Side-chain swaps in a nanobody against an AraC family regulator

The target was an AraC family transcriptional regulator from Alteromonas sp. KUL49, possibly a single domain of it. The site was a mixed hydrophobic and charged surface of helices and loops.

Target sequence: MGVTTILEKPVSDQILVSRLKHLLDVNHYSKMLEAARCNMNAKTPVKSYLNIPDFNNEKDLNFYLKFIAVLEKNYKDETFNRAQAADQMLISVRQLNRRLSDLFEYNFTEFLSRFRIDKAVKALEKGGAIMDLSLDVGFGTPTYFSTTFKRVTGLPPKKFQEAFFGSQSSQKKA

Starting nanobody: QVQLVESGGGLVQVGGSLRLSCVVSGSISKLYNIGWYRQAPGKRREMVADIFMFGSNVYAGSVKGRFTISRDNAKKTSYLQMNNVKPEDTGVYYCRLRSKGDYWGQGTQVTVSS

Structure prediction before any mutation:
Amino acid sequence: MGVTTILEKPVSDQILVSRLKHLLDVNHYSKMLEAARCNMNAKTPVKSYLNIPDFNNEKDLNFYLKFIAVLEKNYKDETFNRAQAADQMLISVRQLNRRLSDLFEYNFTEFLSRFRIDKAVKALEKGGAIMDLSLDVGFGTPTYFSTTFKRVTGLPPKKFQEAFFGSQSSQKKA
Amino acid sequence: QVQLVESGGGLVQVGGSLRLSCVVSGSISKLYNIGWYRQAPGKRREMVADIFMFGSNVYAGSVKGRFTISRDNAKKTSYLQMNNVKPEDTGVYYCRLRSKGDYWGQGTQVTVSS
Repeated sequence: MGVTTILEKPVSDQILVSRLKHLLDVNHYSKMLEAARCNMNAKTPVKSYLNIPDFNNEKDLNFYLKFIAVLEKNYKDETFNRAQAADQMLISVRQLNRRLSDLFEYNFTEFLSRFRIDKAVKALEKGGAIMDLSLDVGFGTPTYFSTTFKRVTGLPPKKFQEAFFGSQSSQKKA
Repeated sequence: QVQLVESGGGLVQVGGSLRLSCVVSGSISKLYNIGWYRQAPGKRREMVADIFMFGSNVYAGSVKGRFTISRDNAKKTSYLQMNNVKPEDTGVYYCRLRSKGDYWGQGTQVTVSS
């Protein structure tokens, strides 16, 4: 067996960092990536600092990065749906649903909702108005936004904002 | 079956530091939304810090700048680093995982003494 050993590269921290730079919000992820690079040695995996799912292989990482890029481009559009996402991913709807369930334990609708809520949380941290958030992050109605926000974050939007801004009066509807 | 176990609580002096840990076991492989809550005697349980699926860390105003939440997905563990603690930080600290289900730990007591 005269084999030149072809070692299949695991997903390295360098590959992860390079691909994240191209597909995500450059300012936010650039700061996280620089922190990860300062700690890139064999003992501390970059993924521990980037707050992203573990990936066992390059195929799953590529799927994740491409899917996140599709969501980044489309999440504000309330009419964006799984057929459009599957089309942009160049896979069938069935394959999209299966990959999301296998990797993240969510269907498309739940994954998109959680992505939108994460964007809403970031906007609240920057002082965004609650009234504008449902529209700004792609929810069709304020009621659906509020229900989903509470389910994902554990607090209604007003109480969430109060907890982190501290000075606003809480208003409860009777 | 998913189980969350907090540890690291105890007595700490005002101005001191303490690190809480929450180990997640069972059929969960991802710590998407894991956070820390606390309940002081006679008060409602309140959110302290939370990690969201896509990278946001959020803190209650009363702890921002003093507490740091983190997670280690390989160890399925969340940490709450509590620095410069104050008497009002006294209470039972709970970790919470929001995934397909909503899971709580049993809590760990933190007591801040003067």

All structures and outcomes here were computed, so experiments might tell a different story. Residues are numbered sequentially along each chain, without an antibody numbering scheme.

At the start, the binder's CDR2 set Phe54 against target Ile68, Phe111, Arg114, Phe115 and Asp118, and Phe52 against target Val121, Thr153 and Phe160. CDR1 and CDR3 met the target around Leu103 to Tyr106. Each mutant was built on, and compared with, the best design so far.

The K30R mutant was predicted to bind more tightly than the starting design. In CDR1, lysine had only grazed target Asp54 and Leu103, whereas arginine hydrogen-bonded to the Leu103 backbone, probably helped by its reach and extra donors. Binder Tyr32 lost its own bond to that backbone, while framework Lys64 gained a salt bridge with target Glu125. The swap was kept.

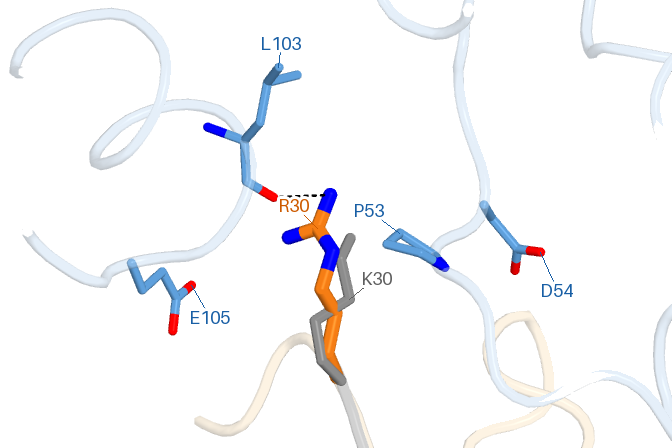
K30R is shown near target Asp54 and Leu103, with the old side chain gray, the new one orange and target residues blue. Dashes in these pictures mark polar contacts in a single prediction; the text counts only contacts that most of the models share.

S56R left the nanobody a far weaker binder in the prediction and was dropped. Ser56 in CDR2 had hydrogen-bonded to target Asp118 and rested against Lys122. The mutant could not be placed reliably, so crowding by the much larger arginine is only an inference.

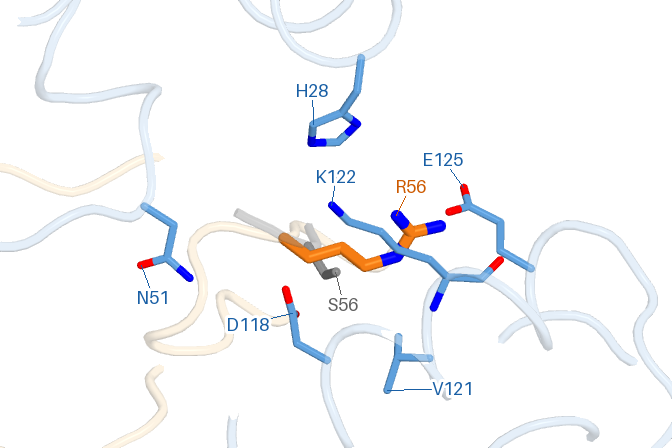
S56R is overlaid on the earlier pose beside target Asp118, Lys122 and Glu125.

N33W appeared to have no real effect on modelled binding and was not kept. The CDR1 asparagine had scarcely reached the target, while tryptophan packed against its Ile117, Val121 and Thr153. However, the binder shifted and lost some CDR2 packing, which may have cancelled the gain.

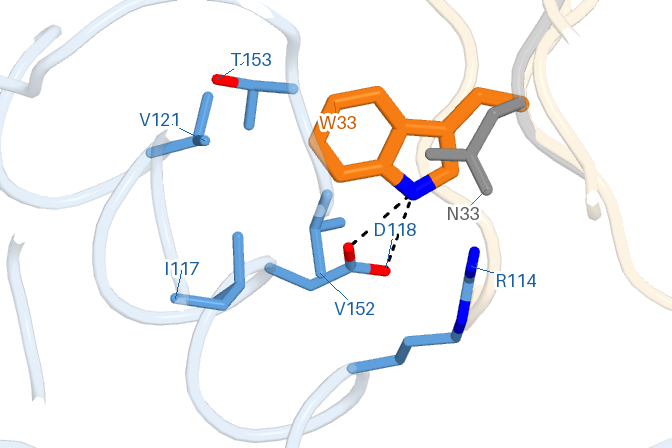
N33W is shown with target Ile117, Val121 and Thr153.

The swap Y32N brought a decline in predicted binding and was discarded. In CDR1, tyrosine's packing against target Tyr106 gave way to a hydrogen bond from asparagine to the target's Phe104 backbone. That bond was apparently a poor exchange for an aromatic ring.

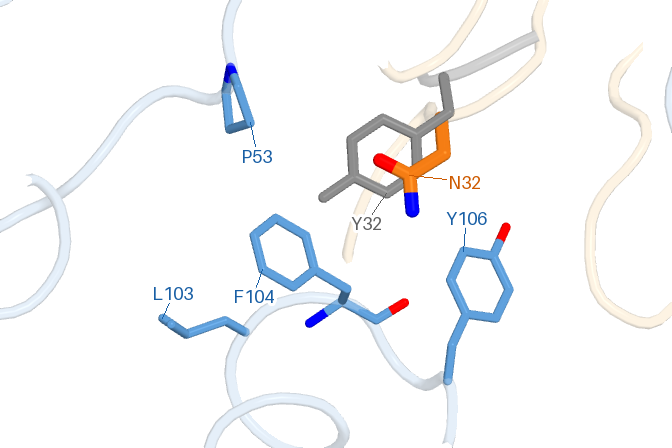
Y32N is shown with target Phe104 and Tyr106.

The G55Q mutant looked like a long step backward in the model and was set aside. Gly55 in CDR2 had only brushed target Asn51, Asp118 and Lys122. Glutamine made a backbone hydrogen bond to the first and packed against the other two, but binder Met53 and Ser56 each lost a packing contact. The loop may need glycine's small size or backbone freedom.

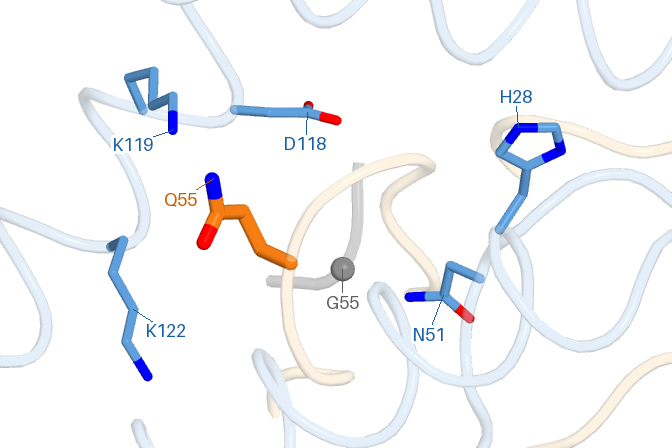
G55Q is shown with target Asn51, Asp118 and Lys122.

The computed effect of S56D with R98A was a large reduction in binding, and neither was kept. The pair removed the serine bonded to target Asp118 and the CDR3 arginine bonded to the backbone of target Val152 and Thr153. No dependable pose emerged. Repulsion between the new aspartate and Asp118 is plausible, but the two effects could not be separated.

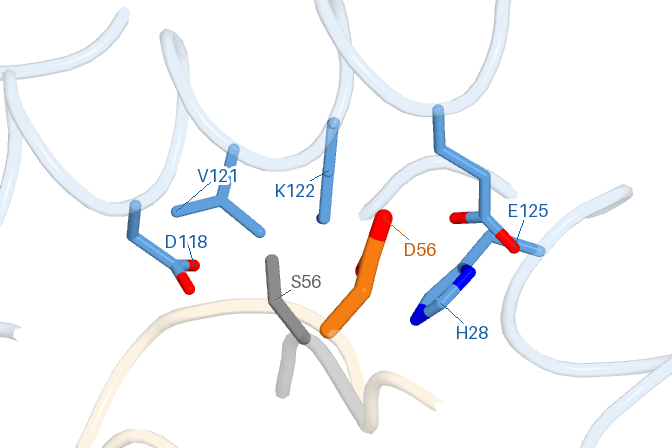
S56D is overlaid on the earlier pose beside target Asp118 and Lys122.

The mutant carrying V58T and R98K was predicted to bind far less tightly than the best design so far and was dropped. Val58 in CDR2 had lain against target Phe160, Phe164 and Phe165, an awkward setting for threonine's hydroxyl. Lysine would keep binder Arg98's charge but perhaps not its hydrogen bonds. The complex was too uncertain to interpret, and either swap could have been responsible.

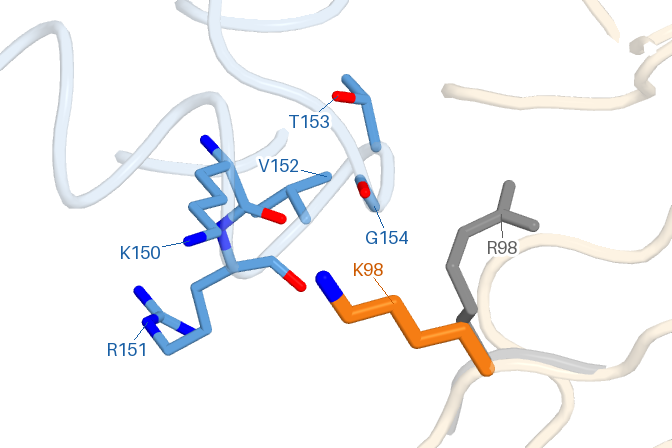
R98K is overlaid on the earlier pose beside target Val152 and Thr153.

Y32F left the nanobody a stronger predicted binder and was carried forward with K30R. Tyrosine had leaned on target Tyr106, yet phenylalanine made no lasting target contact. The gains came elsewhere: binder Arg30 packed against target Pro53, and binder Asn73 and Ser99 hydrogen-bonded to the target's Ile52 backbone and Glu105, respectively. Keeping the ring without its hydroxyl may have let the loops settle better.

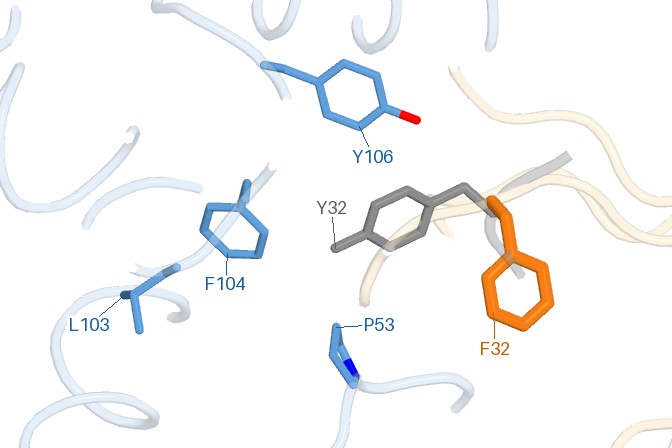
Y32F is shown with target Pro53, Phe104 and Tyr106.

S99D appeared to make no difference to computed binding and was not adopted. This CDR3 position traded a hydrogen bond to target Glu105 for one to Tyr106, while its backbone still held target Arg114. The exchange seems to have been roughly even.

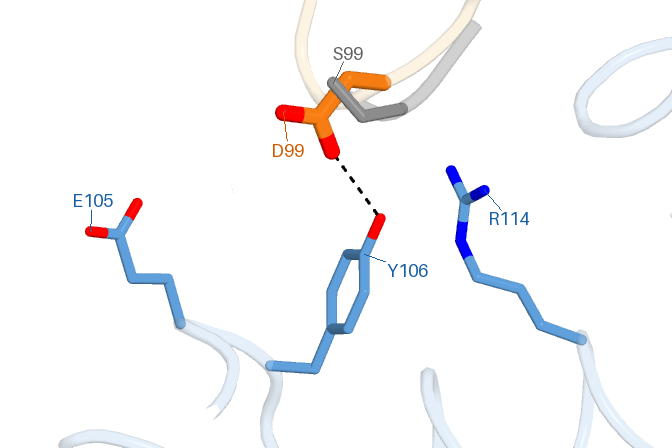
S99D is shown with target Glu105, Tyr106 and Arg114.

With the swap S56N, the predicted outcome was a steep decline, so serine stayed. Asparagine lost the hydrogen bond to target Asp118 and made only glancing contacts. The binder shifted, and its Arg30 came away from target Phe55 and Phe104. Even a modestly larger polar side chain seemed to fit poorly here.

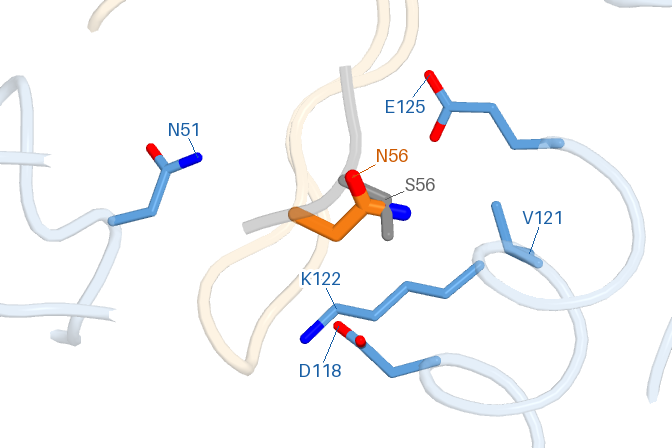
S56N is shown with target Asn51, Asp118 and Lys122.

The G55N mutant looked like a step backward in the prediction and was rejected. Asparagine packed against target Met32 and Asn51 where glycine had made little contact, but binder Ser99 and Lys100 lost their hydrogen bonds to target Glu105. As with glutamine, adding a side chain here apparently cost more than it earned.

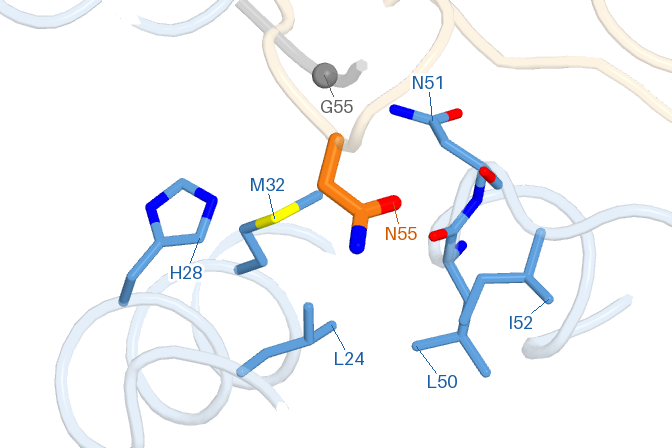
G55N is shown with target Met32 and Asn51.

The effect of S99G on modelled binding was neutral, and it was not kept. Glycine gave up serine's hydrogen bond to target Glu105 but preserved the backbone bond to target Arg114. Together with the aspartate result, this suggested that the side chain mattered little.

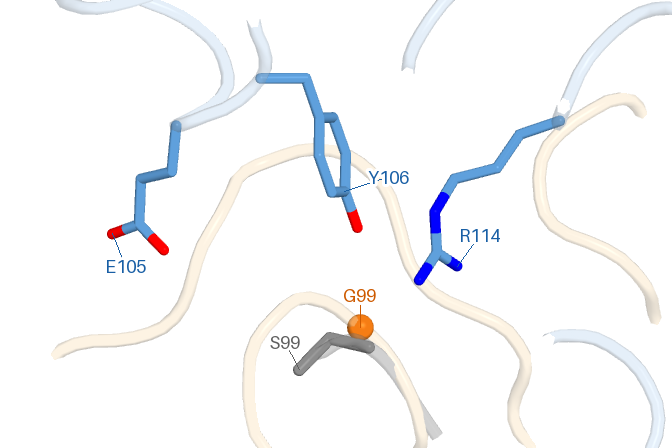
S99G is shown with target Glu105 and Arg114.

The mutant combining F52Q and F54H was predicted to bind far less tightly and was abandoned. Both CDR2 phenylalanines had occupied largely hydrophobic patches, around target Val121 and Phe160 for the first and Ile68, Phe111 and Phe115 for the second. Polar replacements presumably suited these poorly, though no trustworthy pose was obtained and neither swap was tested alone.

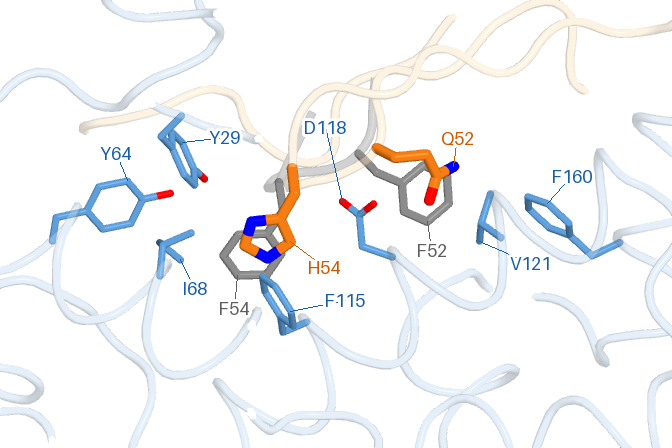
F52Q and F54H are overlaid on the earlier pose among target Ile68, Phe115, Val121 and Phe160.

S56A with N57I left the nanobody a stronger binder in the model, and both CDR2 swaps were kept. Alanine lacked serine's hydroxyl but bonded to target Asp118 through its backbone and packed against Asp118, Val121 and Lys122. Binder Asn57 had skimmed target Glu125, and isoleucine found no stable partner. The contacts point toward a snug fit for the alanine methyl, but the credit belongs to the pair.

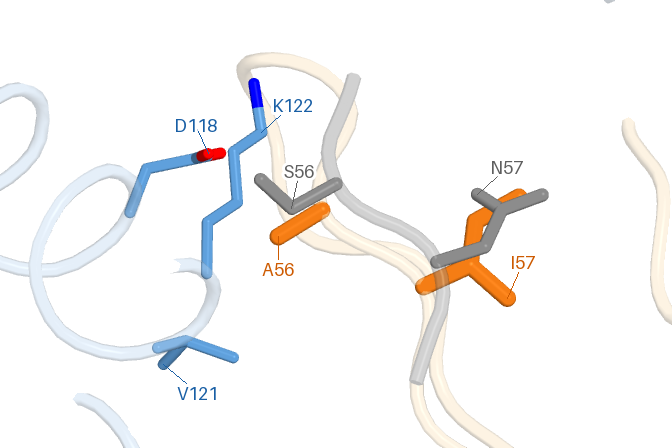
S56A and N57I are shown with target Asp118, Val121 and Lys122.

L31F appeared to impair predicted binding and was dropped. In CDR1, both side chains nestled against target Pro53, Tyr64, Phe104 and Phe111. However, binder Arg30 lost its packing against target Phe104, and binder Ser99 its bond to target Glu105. The bulkier ring may have nudged the surrounding interface out of place.

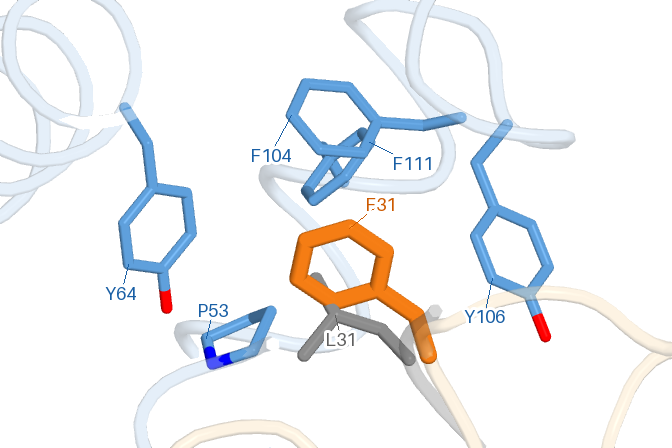
L31F is shown with target Pro53, Tyr64, Phe104 and Phe111.

The swap N33D produced essentially no change in computed binding and was not retained. Asparagine had grazed target Val152, and aspartate only brushed Val152 and Arg114. No salt bridge formed with that arginine, which may be why the charge added nothing.

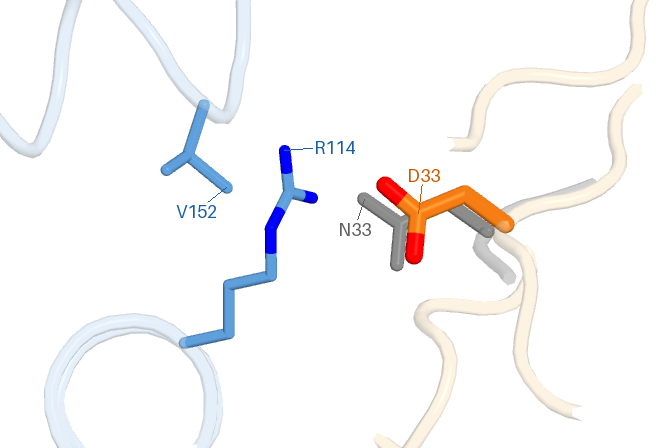
N33D is shown with target Arg114 and Val152.

The I28V mutant looked like a wash in the model, so isoleucine stayed. Neither residue at this CDR1 position made sustained contact with the target, so trimming one carbon presumably had little to disturb.

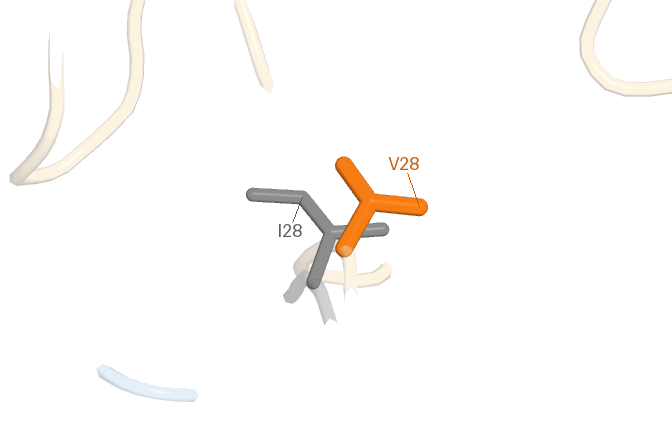
I28V is shown with no target residue close enough to draw.

The predicted effect of Y59R on binding was neutral, and it was not kept. Tyrosine and arginine alike barely reached target Phe164 from CDR2, suggesting a peripheral position that tolerates quite different chemistry.

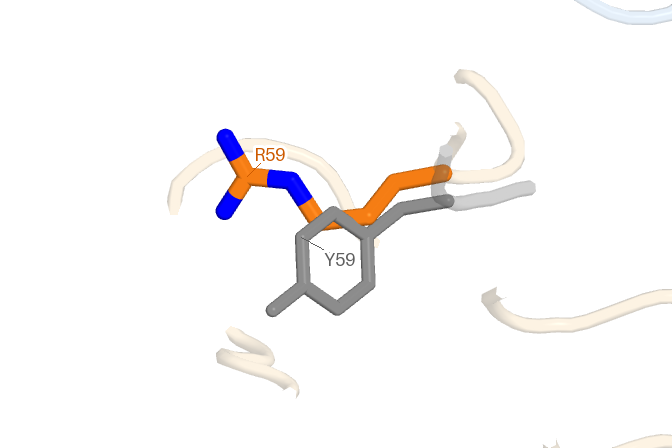
Y59R is shown with no target residue near enough to include.

The best design overall carried K30R, Y32F, S56A and N57I. It was predicted to bind far better than the starting nanobody, with a confidently modelled interface.

Final sequence: QVQLVESGGGLVQVGGSLRLSCVVSGSISRLFNIGWYRQAPGKRREMVADIFMFGAIVYAGSVKGRFTISRDNAKKTSYLQMNNVKPEDTGVYYCRLRSKGDYWGQGTQVTVSS

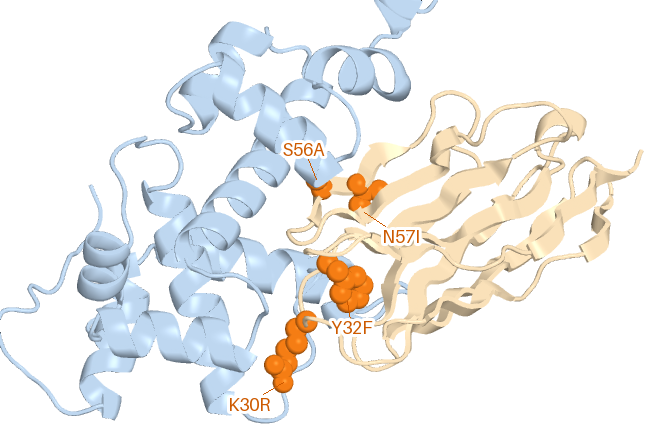
The final complex is shown with the target pale blue, the binder pale orange and the changed side chains as orange spheres.

Against this target, the predictions favor a hydrophobic CDR2, with binder Phe52, Phe54 and Val58 covering the target's aromatic and aliphatic patches. Beside target Asp118 they favor very small binder residues: glycine at 55 and alanine at 56, the latter tested only alongside Ile57. In CDR1 they favor Arg30 for reaching the target backbone, leucine over phenylalanine at 31, and phenylalanine at 32. Binder Arg98, bonded to the backbone of target Thr153, seems worth preserving, although the evidence for it and for the three hydrophobic CDR2 residues came from double swaps.

Binder positions 28, 33, 59 and 99 tolerated the swaps tried without any predicted benefit. The changes to avoid, on these predictions, are larger side chains at 55 or 56, extra bulk at 31, a small polar residue at 32, and polar replacements in the hydrophobic core of the interface.